# Side chains at the interface of a minibinder and an ArsR-type domain

The target is an HTH arsR-type domain-containing protein from the DPANN group.

Target sequence: MSNNEPKSIFLDMFGEYPLTKVLDFLLENDIFDHSKTQIAELSGVSFNTLETFWDKLLKFNIIIPARKIGNSQMYILNKKSPLVRKLMEIDKKLMLESIAEPESVAAPIPV

Starting binder: MTLYEKLKKLLQKFTGEPERKKGEPDEEKEEIMDDFKDLMRELIENGDDEDGEISDAQFRRLFREFRQAWRRFLQ

In silico complex, binder last:
């Protein structure tokens, strides 16, 4: 991520903003739990910026608390959430659309 | 062979092909791209194989690498 690699199709479509950067990080690392500090550092978002929307990630069930390590609460992407499932579906669809041949879809939908 | 291993092999094959001169068709790379699209479509429409060998995160990372290679090819 910090190696000047090309941005994901997710960030390419939605833009590089603090929220989309955090979502992109969570999607890329969905099998690991993370501390809040790790989420900020690894997504490239300042801790203070993450604080401005952290409660939304919990409120909308995007992340859930996982294990505790010492005094650090860990969090993981909530793949059981319907909202997260839709987000993952959009991400996959974006990948497919980005490699589909440009086809004329100007034809009207018959119904 | 798992879907993950198939996708990795396609990526290796795509990046390992010698570059063609500008203006020449590159049927090999186009065929590899078509195979990759077919496997991606199958994964999305049918879900993981019963083995469950590839996670969504692994797939995202493979796709990112493939997209990077594809963009270099189009230059």
């Amino acid at each position: 991520m910090s190696n000047n690699e090309p941005k994901s199709i997710f960030l390419d479509m939605f833009g590089e903003y603090p929220l989309t950067k955090v979502l992109d990080f969570l999607l890329e690392n969905d099998i690991f739990d993370h501390s809040k500090t790790q989420i900020a550092e690894l997504s490239g978002v300042s801790f203070n910026t993450l604080e401005t929307f952290w409660d939304k990630l919990l409120k909308f069930n995007i992340i859930i608390p996982a294990r505790k390590i010492g005094n650090s609460q860990m969090y993981i992407l909530n793949k059981k959430s319907p909202l997260v499932r839709k987000l993952m579906e959009i991400d996959k669809k974006l990948m497919l659309e980005s490699i589909a041949e440009p086809e004329s879809v100007a034809a009207p939908i018959p119904v | 062979m798992t879907l993950y291993e198939k996708l990795k092999k396609l990526l290796q094959k795509f990046t390992g092909e010698p570059e063609r001169k500008k203006g020449e068709p590159d049927e090999e790379k186009e065929e590899i791209m078509d195979d990759f699209k077919d496997l991606m479509r199958e994964l999305i429409e049918n879900g993981d194989d019963e083995d469950g060998e590839i996670s969504d995160a692994q797939f995202r990372r493979l796709f990112r690498e493939f997209r990077q290679a594809w963009r270099r090819f189009l230059q």

All structures and binding effects here are model predictions, and experiments might show something different.

## Helix 3 and the target surface around E28 and M95

What happens when the starting binder receives R60L, F63D and R64M?

Prediction: The variant ranks worse. Originally, R60 forms salt bridges with target D24, E28 and D91, R64 pairs with E28, and F63 rests against target I9, M95 and I99. The variant cannot be placed reliably. Removing charge partners and putting a carboxylate on a hydrophobic patch could both hurt.

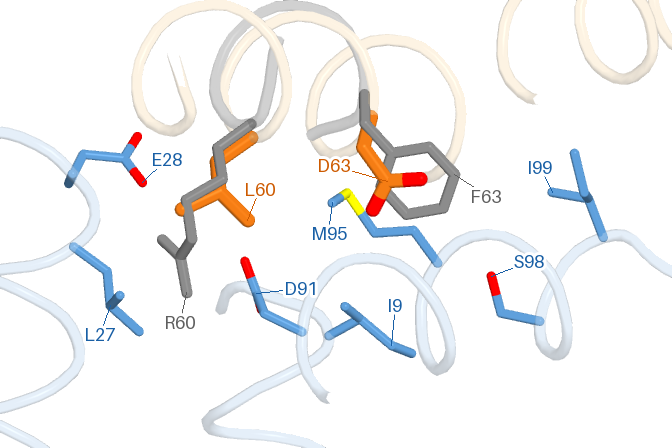
R60L and F63D overlaid on the earlier pose near target E28, D91 and M95, with old side chains gray, new ones orange and target residues blue. Each close-up shows one of several predicted models, with close polar atoms joined by dashes; the discussion ignores those that don't recur across predictions.

How do R41A, F59Y and R60M fare together?

Prediction: The modelled interface deteriorates, and no dependable pose emerges. Binder R41, on helix 2, only grazed target L96, while F59 lay against target M95. Methionine keeps much of the length of R60 but none of its charge, a plausible cause that this combination does not isolate.

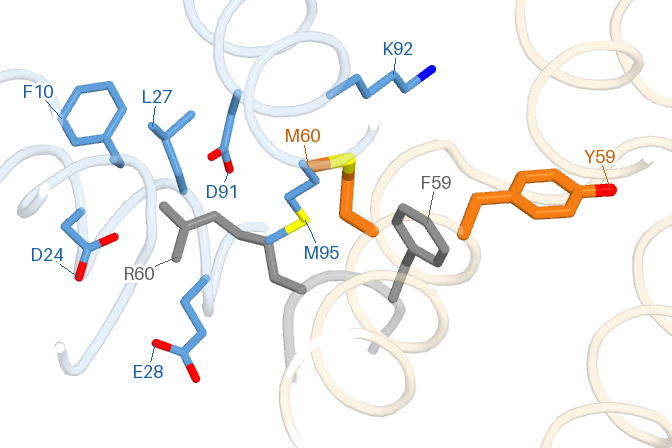
R60M and F59Y near target D24, E28, D91 and M95.

What about F59Y paired with R60I?

Prediction: The pair is predicted to be deleterious, again leaving the binding position uncertain. Isoleucine cannot replace the salt bridges of R60. However, tyrosine also adds a hydroxyl to the ring that met target M95, so either replacement could contribute.

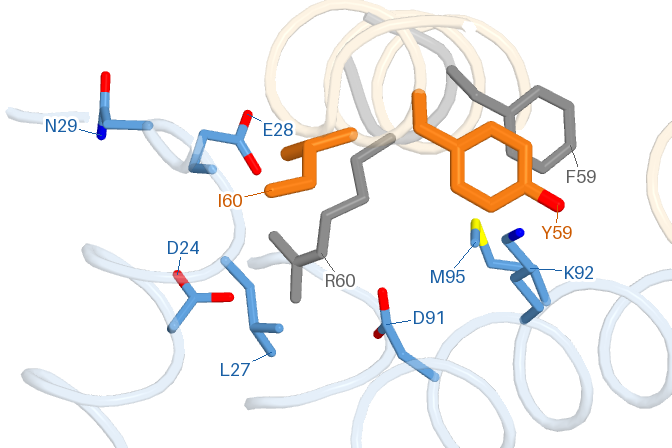
R60I and F59Y overlaid on the earlier pose beside target D24, E28, D91 and M95.

What does F63V do alone?

Prediction: Its predicted effect is negative. The phenylalanine spanned target I9, M95 and I99, and with valine the binder finds no convincing placement. Valine is hydrophobic too, but probably too small to cover this patch.

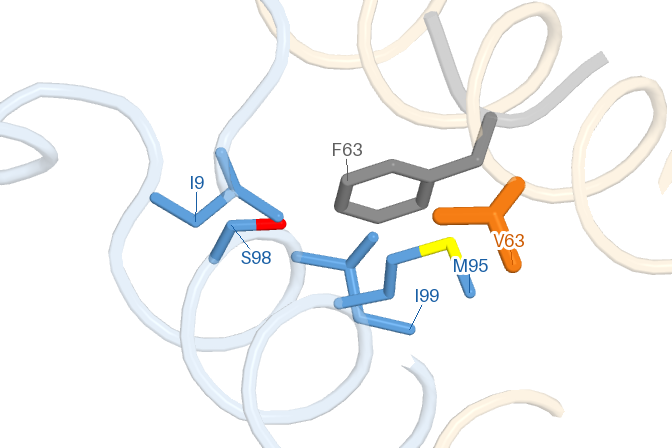
F63V with target I9, M95 and I99.

## Helix 2 and the start of helix 3

How does the design respond to D34Q on helix 2?

Prediction: The replacement is predicted to be neutral. Neither aspartate nor glutamine keeps a lasting contact with the target, so this charge seems to matter little.

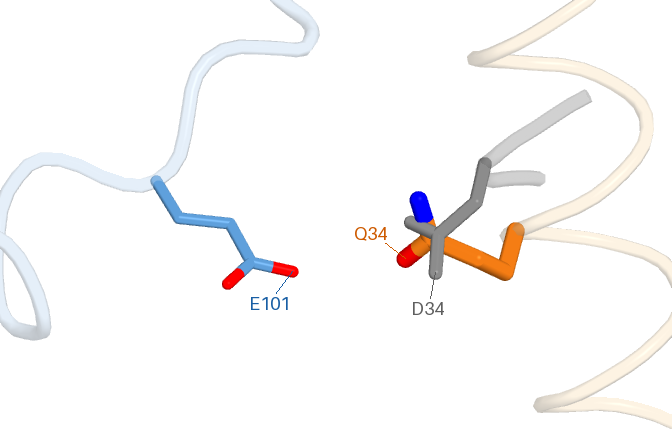
D34Q with target E101.

What follows from M40Y, farther along that helix?

Prediction: It ranks worse. Binder M40 nestled against target L96 and I99, and the tyrosine variant has no reliable pose. A flexible methionine may fit between these aliphatic side chains where a rigid, bulkier ring cannot.

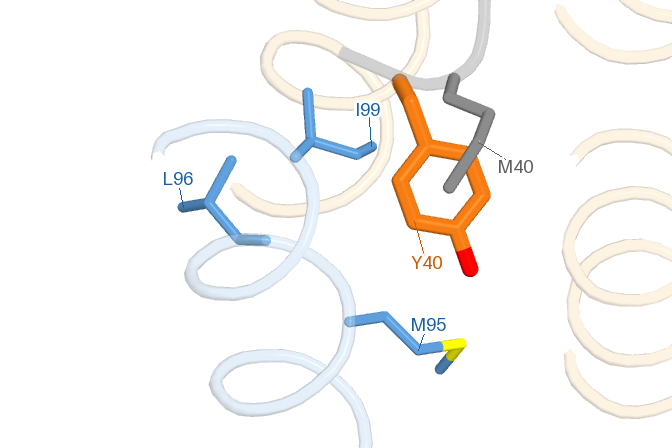
M40Y beside target M95, L96 and I99.

What is the effect of D56F, early in helix 3?

Prediction: The modelled interface improves, and this variant becomes the current lead. Aspartate touched only target M88. Phenylalanine reaches target L27, M88, D91 and K92, and its backbone hydrogen-bonds to D30. The ring probably buries nonpolar surface that aspartate left uncovered.

Elsewhere, binder F36 gains contact with target I99 while M40 loses it. Binder F63 leaves target I9, and R67 gives up a hydrogen bond to the target K7 backbone.

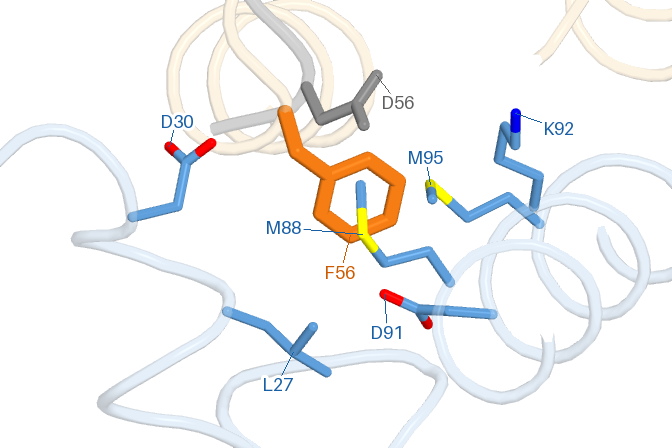
D56F among target L27, D30, M88, D91 and K92.

## The contact faces of helices 2 and 3

With F56 in place, how do D48E and R60V perform?

Prediction: The variant ranks far worse than the current lead and cannot be positioned with confidence. Binder D48 had no persistent target contact, and glutamate preserves its charge. Suspicion therefore falls on R60V, which removes the salt bridges to target D24, E28 and D91.

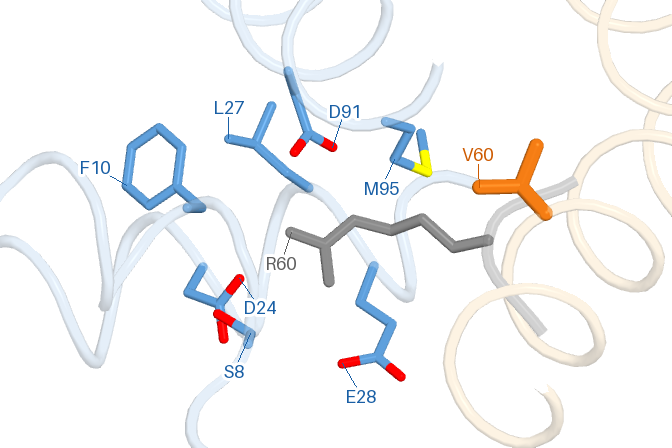
R60V facing target D24, E28 and D91.

What does R67K do farther along helix 3?

Prediction: The ranking is essentially unchanged. Arginine leaned against target I9, whereas lysine only brushes I9, S98 and I99. This contact appears to contribute little in the current lead, which keeps R67.

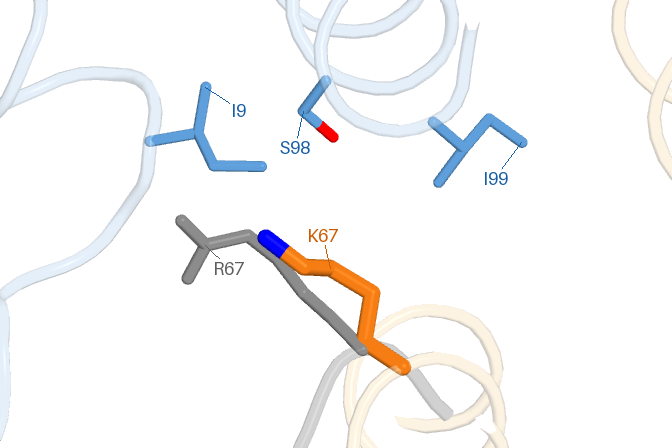
R67K near target I9, S98 and I99.

How does K37Y on helix 2 compare?

Prediction: Its predicted effect is neutral, and K37 stays. Tyrosine retains the contacts with target L96 and I99 and extends to A100 and E101. Meanwhile, binder M40 loses target L96 and binder L43 loses target K92, so gains and losses may cancel.

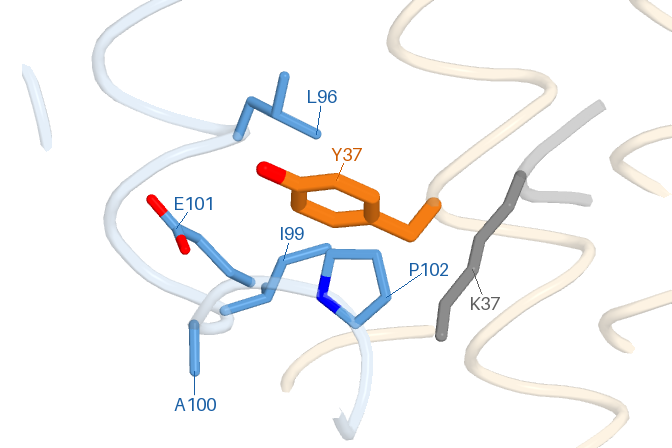
K37Y alongside target L96, I99, A100 and E101.

What happens when F63D is made on its own?

Prediction: The modelled interface deteriorates. In the current lead, F63 covers target M95 and I99, and with aspartate there is no trustworthy pose. Burying a charge against nonpolar side chains is costly, which suggests that F63D could have accounted for much of the first trial's result.

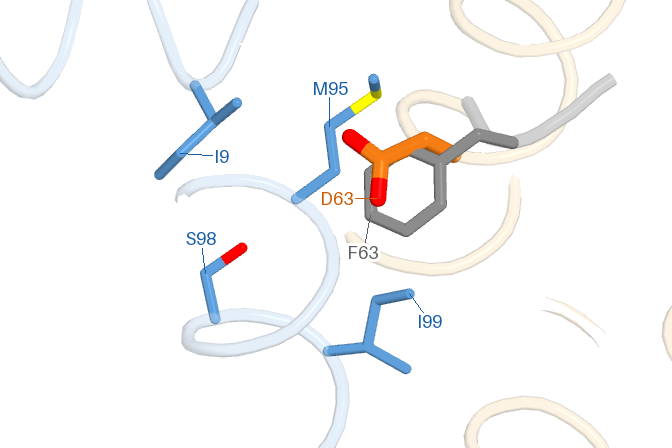
F63D near target I9, M95 and I99.

How do F59V and F63I behave as a pair?

Prediction: They are predicted to be neutral and are not carried forward. Both positions still touch target M95, but 59 loses target K92 and 63 loses target I99. The binder shifts: its F66 reaches target I99 and its W70 reaches P102, while F36, M40 and L43 lose contacts. This rearrangement may compensate for the smaller side chains. Position 63 thus need not be aromatic in every setting, despite the earlier valine result.

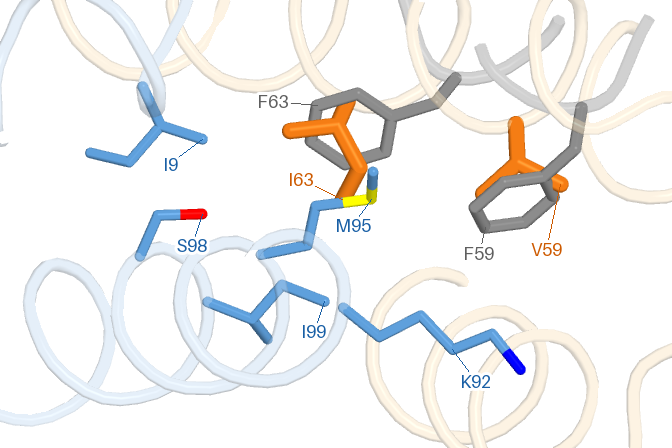
F63I and F59V with target K92, M95 and I99.

## The turn between helices 2 and 3 and other positions

What results from D51L, A57K and R64L together?

Prediction: The predicted effect is negative, with no well-defined pose. In the current lead, binder D51 forms a salt bridge with target R85, and R64 forms one with target E28. Leucine can maintain neither. Binder A57 sits against target E28 with its backbone bonded to D30, where lysine might be crowded. The individual effects cannot be separated.

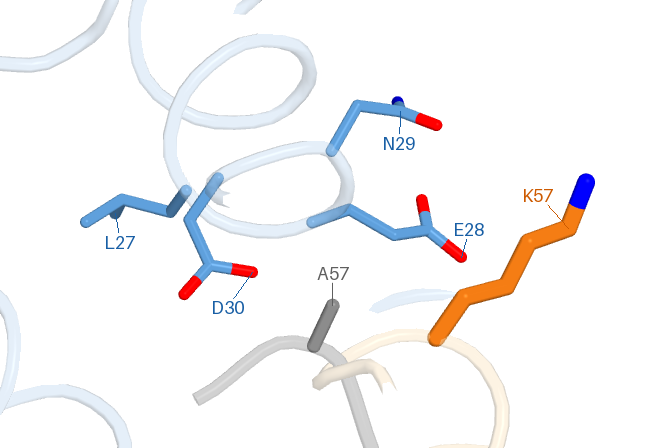
A57K beside target E28, N29 and D30.

What comes of G52M at the end of helix 2 with I54G in the following loop?

Prediction: The pair ranks better and enters the current lead. Neither original residue held a stable target contact, nor does M52 here, but the G54 backbone now hydrogen-bonds to target K79. Glycine may let the loop adopt a suitable shape, although neither replacement is tested alone.

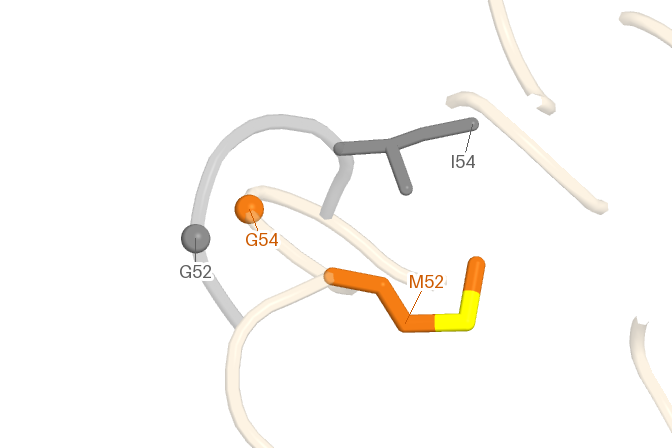
I54G and G52M, with no target residue close enough to be drawn.

What does A57G do just beyond the loop?

Prediction: It ranks about level with the current lead, so A57 remains. Glycine loses the contact with target E28 but keeps the backbone hydrogen bond to target D30. The methyl group seems dispensable.

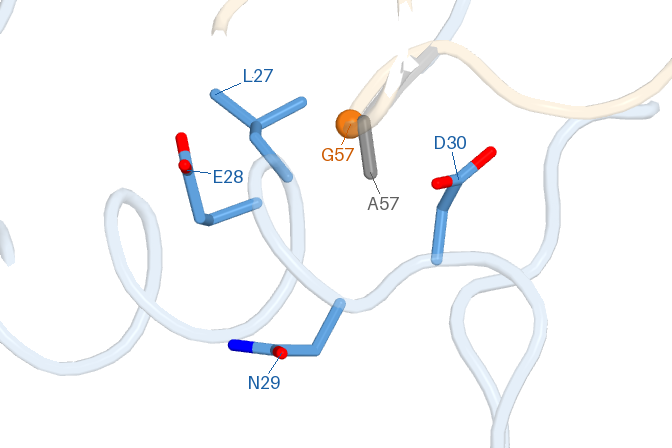
A57G beside target E28 and D30.

How do D49E on helix 2 and W70Y on helix 3 fare?

Prediction: The combination is predicted to be deleterious. Binder D49 had no regular target partner, while E49 gains a salt bridge with target R85. W70 lightly touched target I99, and Y70 loses that contact. These changes do not readily explain the decline, but they show that adding a salt bridge is no guarantee of a better ranking.

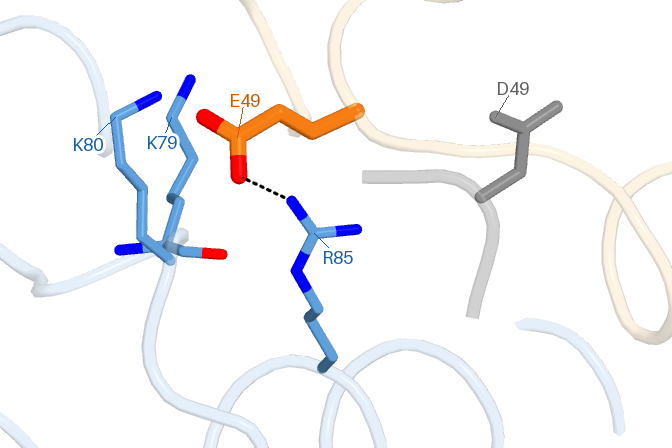
D49E near target K79, K80 and R85, with the old binder overlaid on the new pose.

What happens when L7M and T15I on helix 1 accompany D51L?

Prediction: The modelled interface improves greatly, and the current lead takes all three. Positions 7 and 15 make no sustained target contact before or after. D51, by now without a stable partner, becomes a leucine that lies against target M88 and K92 and hydrogen-bonds through its backbone to K79. Binder F56 gains target M95, and R67 gains a hydrogen bond to target S98. Binder M40 and F59 lose target M95, and R41 loses target L96.

Leucine plausibly extends the nonpolar contact around F56, but helix 1 could contribute indirectly. D51L also appeared in a variant that ranked worse, with different companions and an earlier lead, so context appears to matter.

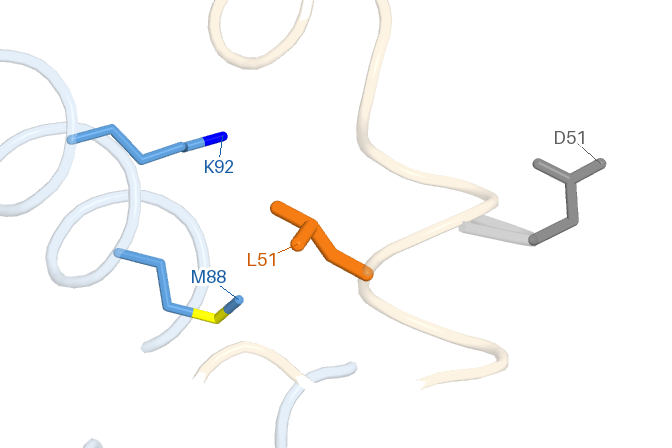
D51L with target M88 and K92, the old binder overlaid on the new pose.

What is the effect of I44V, A57G and F73V?

Prediction: The ranking hardly moves, and the current lead stands. Binder V44 keeps the contacts of isoleucine with target K92, K93 and L96. G57 again loses target E28 but keeps its backbone bond, and position 73 stays clear of the target. Gains for binder M40 and R41 and a new K37 hydrogen bond may offset packing lost by K37, L43 and L51.

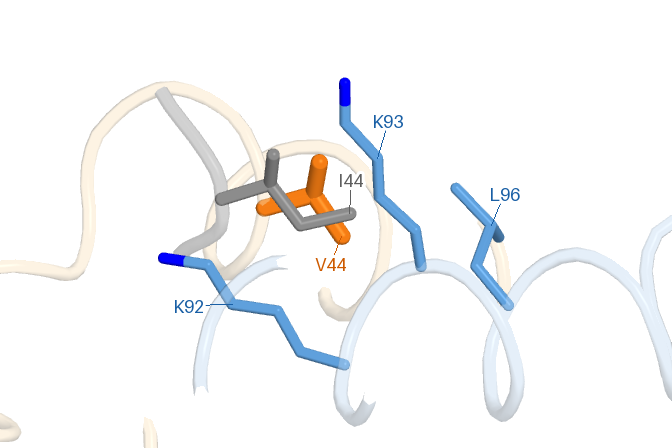
I44V against target K92, K93 and L96.

## What the target wants from a binder

The best design carries L7M, T15I, D51L, G52M, I54G and D56F. It ranks far better than the starting binder and has a confidently predicted interface.

Final binder: MTLYEKMKKLLQKFIGEPERKKGEPDEEKEEIMDDFKDLMRELIENGDDELMEGSFAQFRRLFREFRQAWRRFLQ

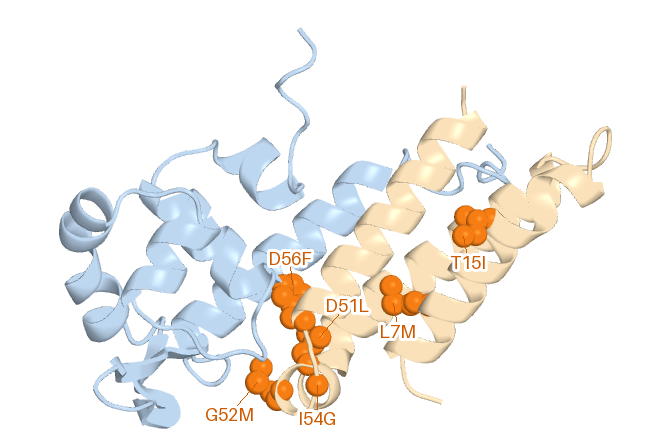
The whole final complex, with the target pale blue, the binder pale orange and side chains that differ from the start as orange spheres.

The predictions favor arginine at binder position 60, facing target D24, E28 and D91, supported by R64 at E28. Every variant lacking R60 or R64 ranks worse, although each also carries other replacements.

They also favor broad hydrophobic coverage. Binder F56, the only single replacement to improve the ranking, meets target L27, M88, K92 and M95, with L51 beside it on M88 and K92. Position 63 suits a sizeable nonpolar side chain against target M95 and I99, and position 40 prefers methionine to tyrosine against L96. Binder M33, F36, K37, L43 and I44 complete the contact along the target helix from K92 to I99.

Around the turn, the favored design hydrogen-bonds to target K79 through the backbones of L51 and G54, with M52 also touching K79. Binder S55 and the backbones of F56 and A57 bond to target D30. Positions 34, 37, 57 and 67 tolerate the single replacements tried.

The predictions argue against hydrophobic substitutes for R60, aspartate or a lone change to valine at 63, and tyrosine at 40.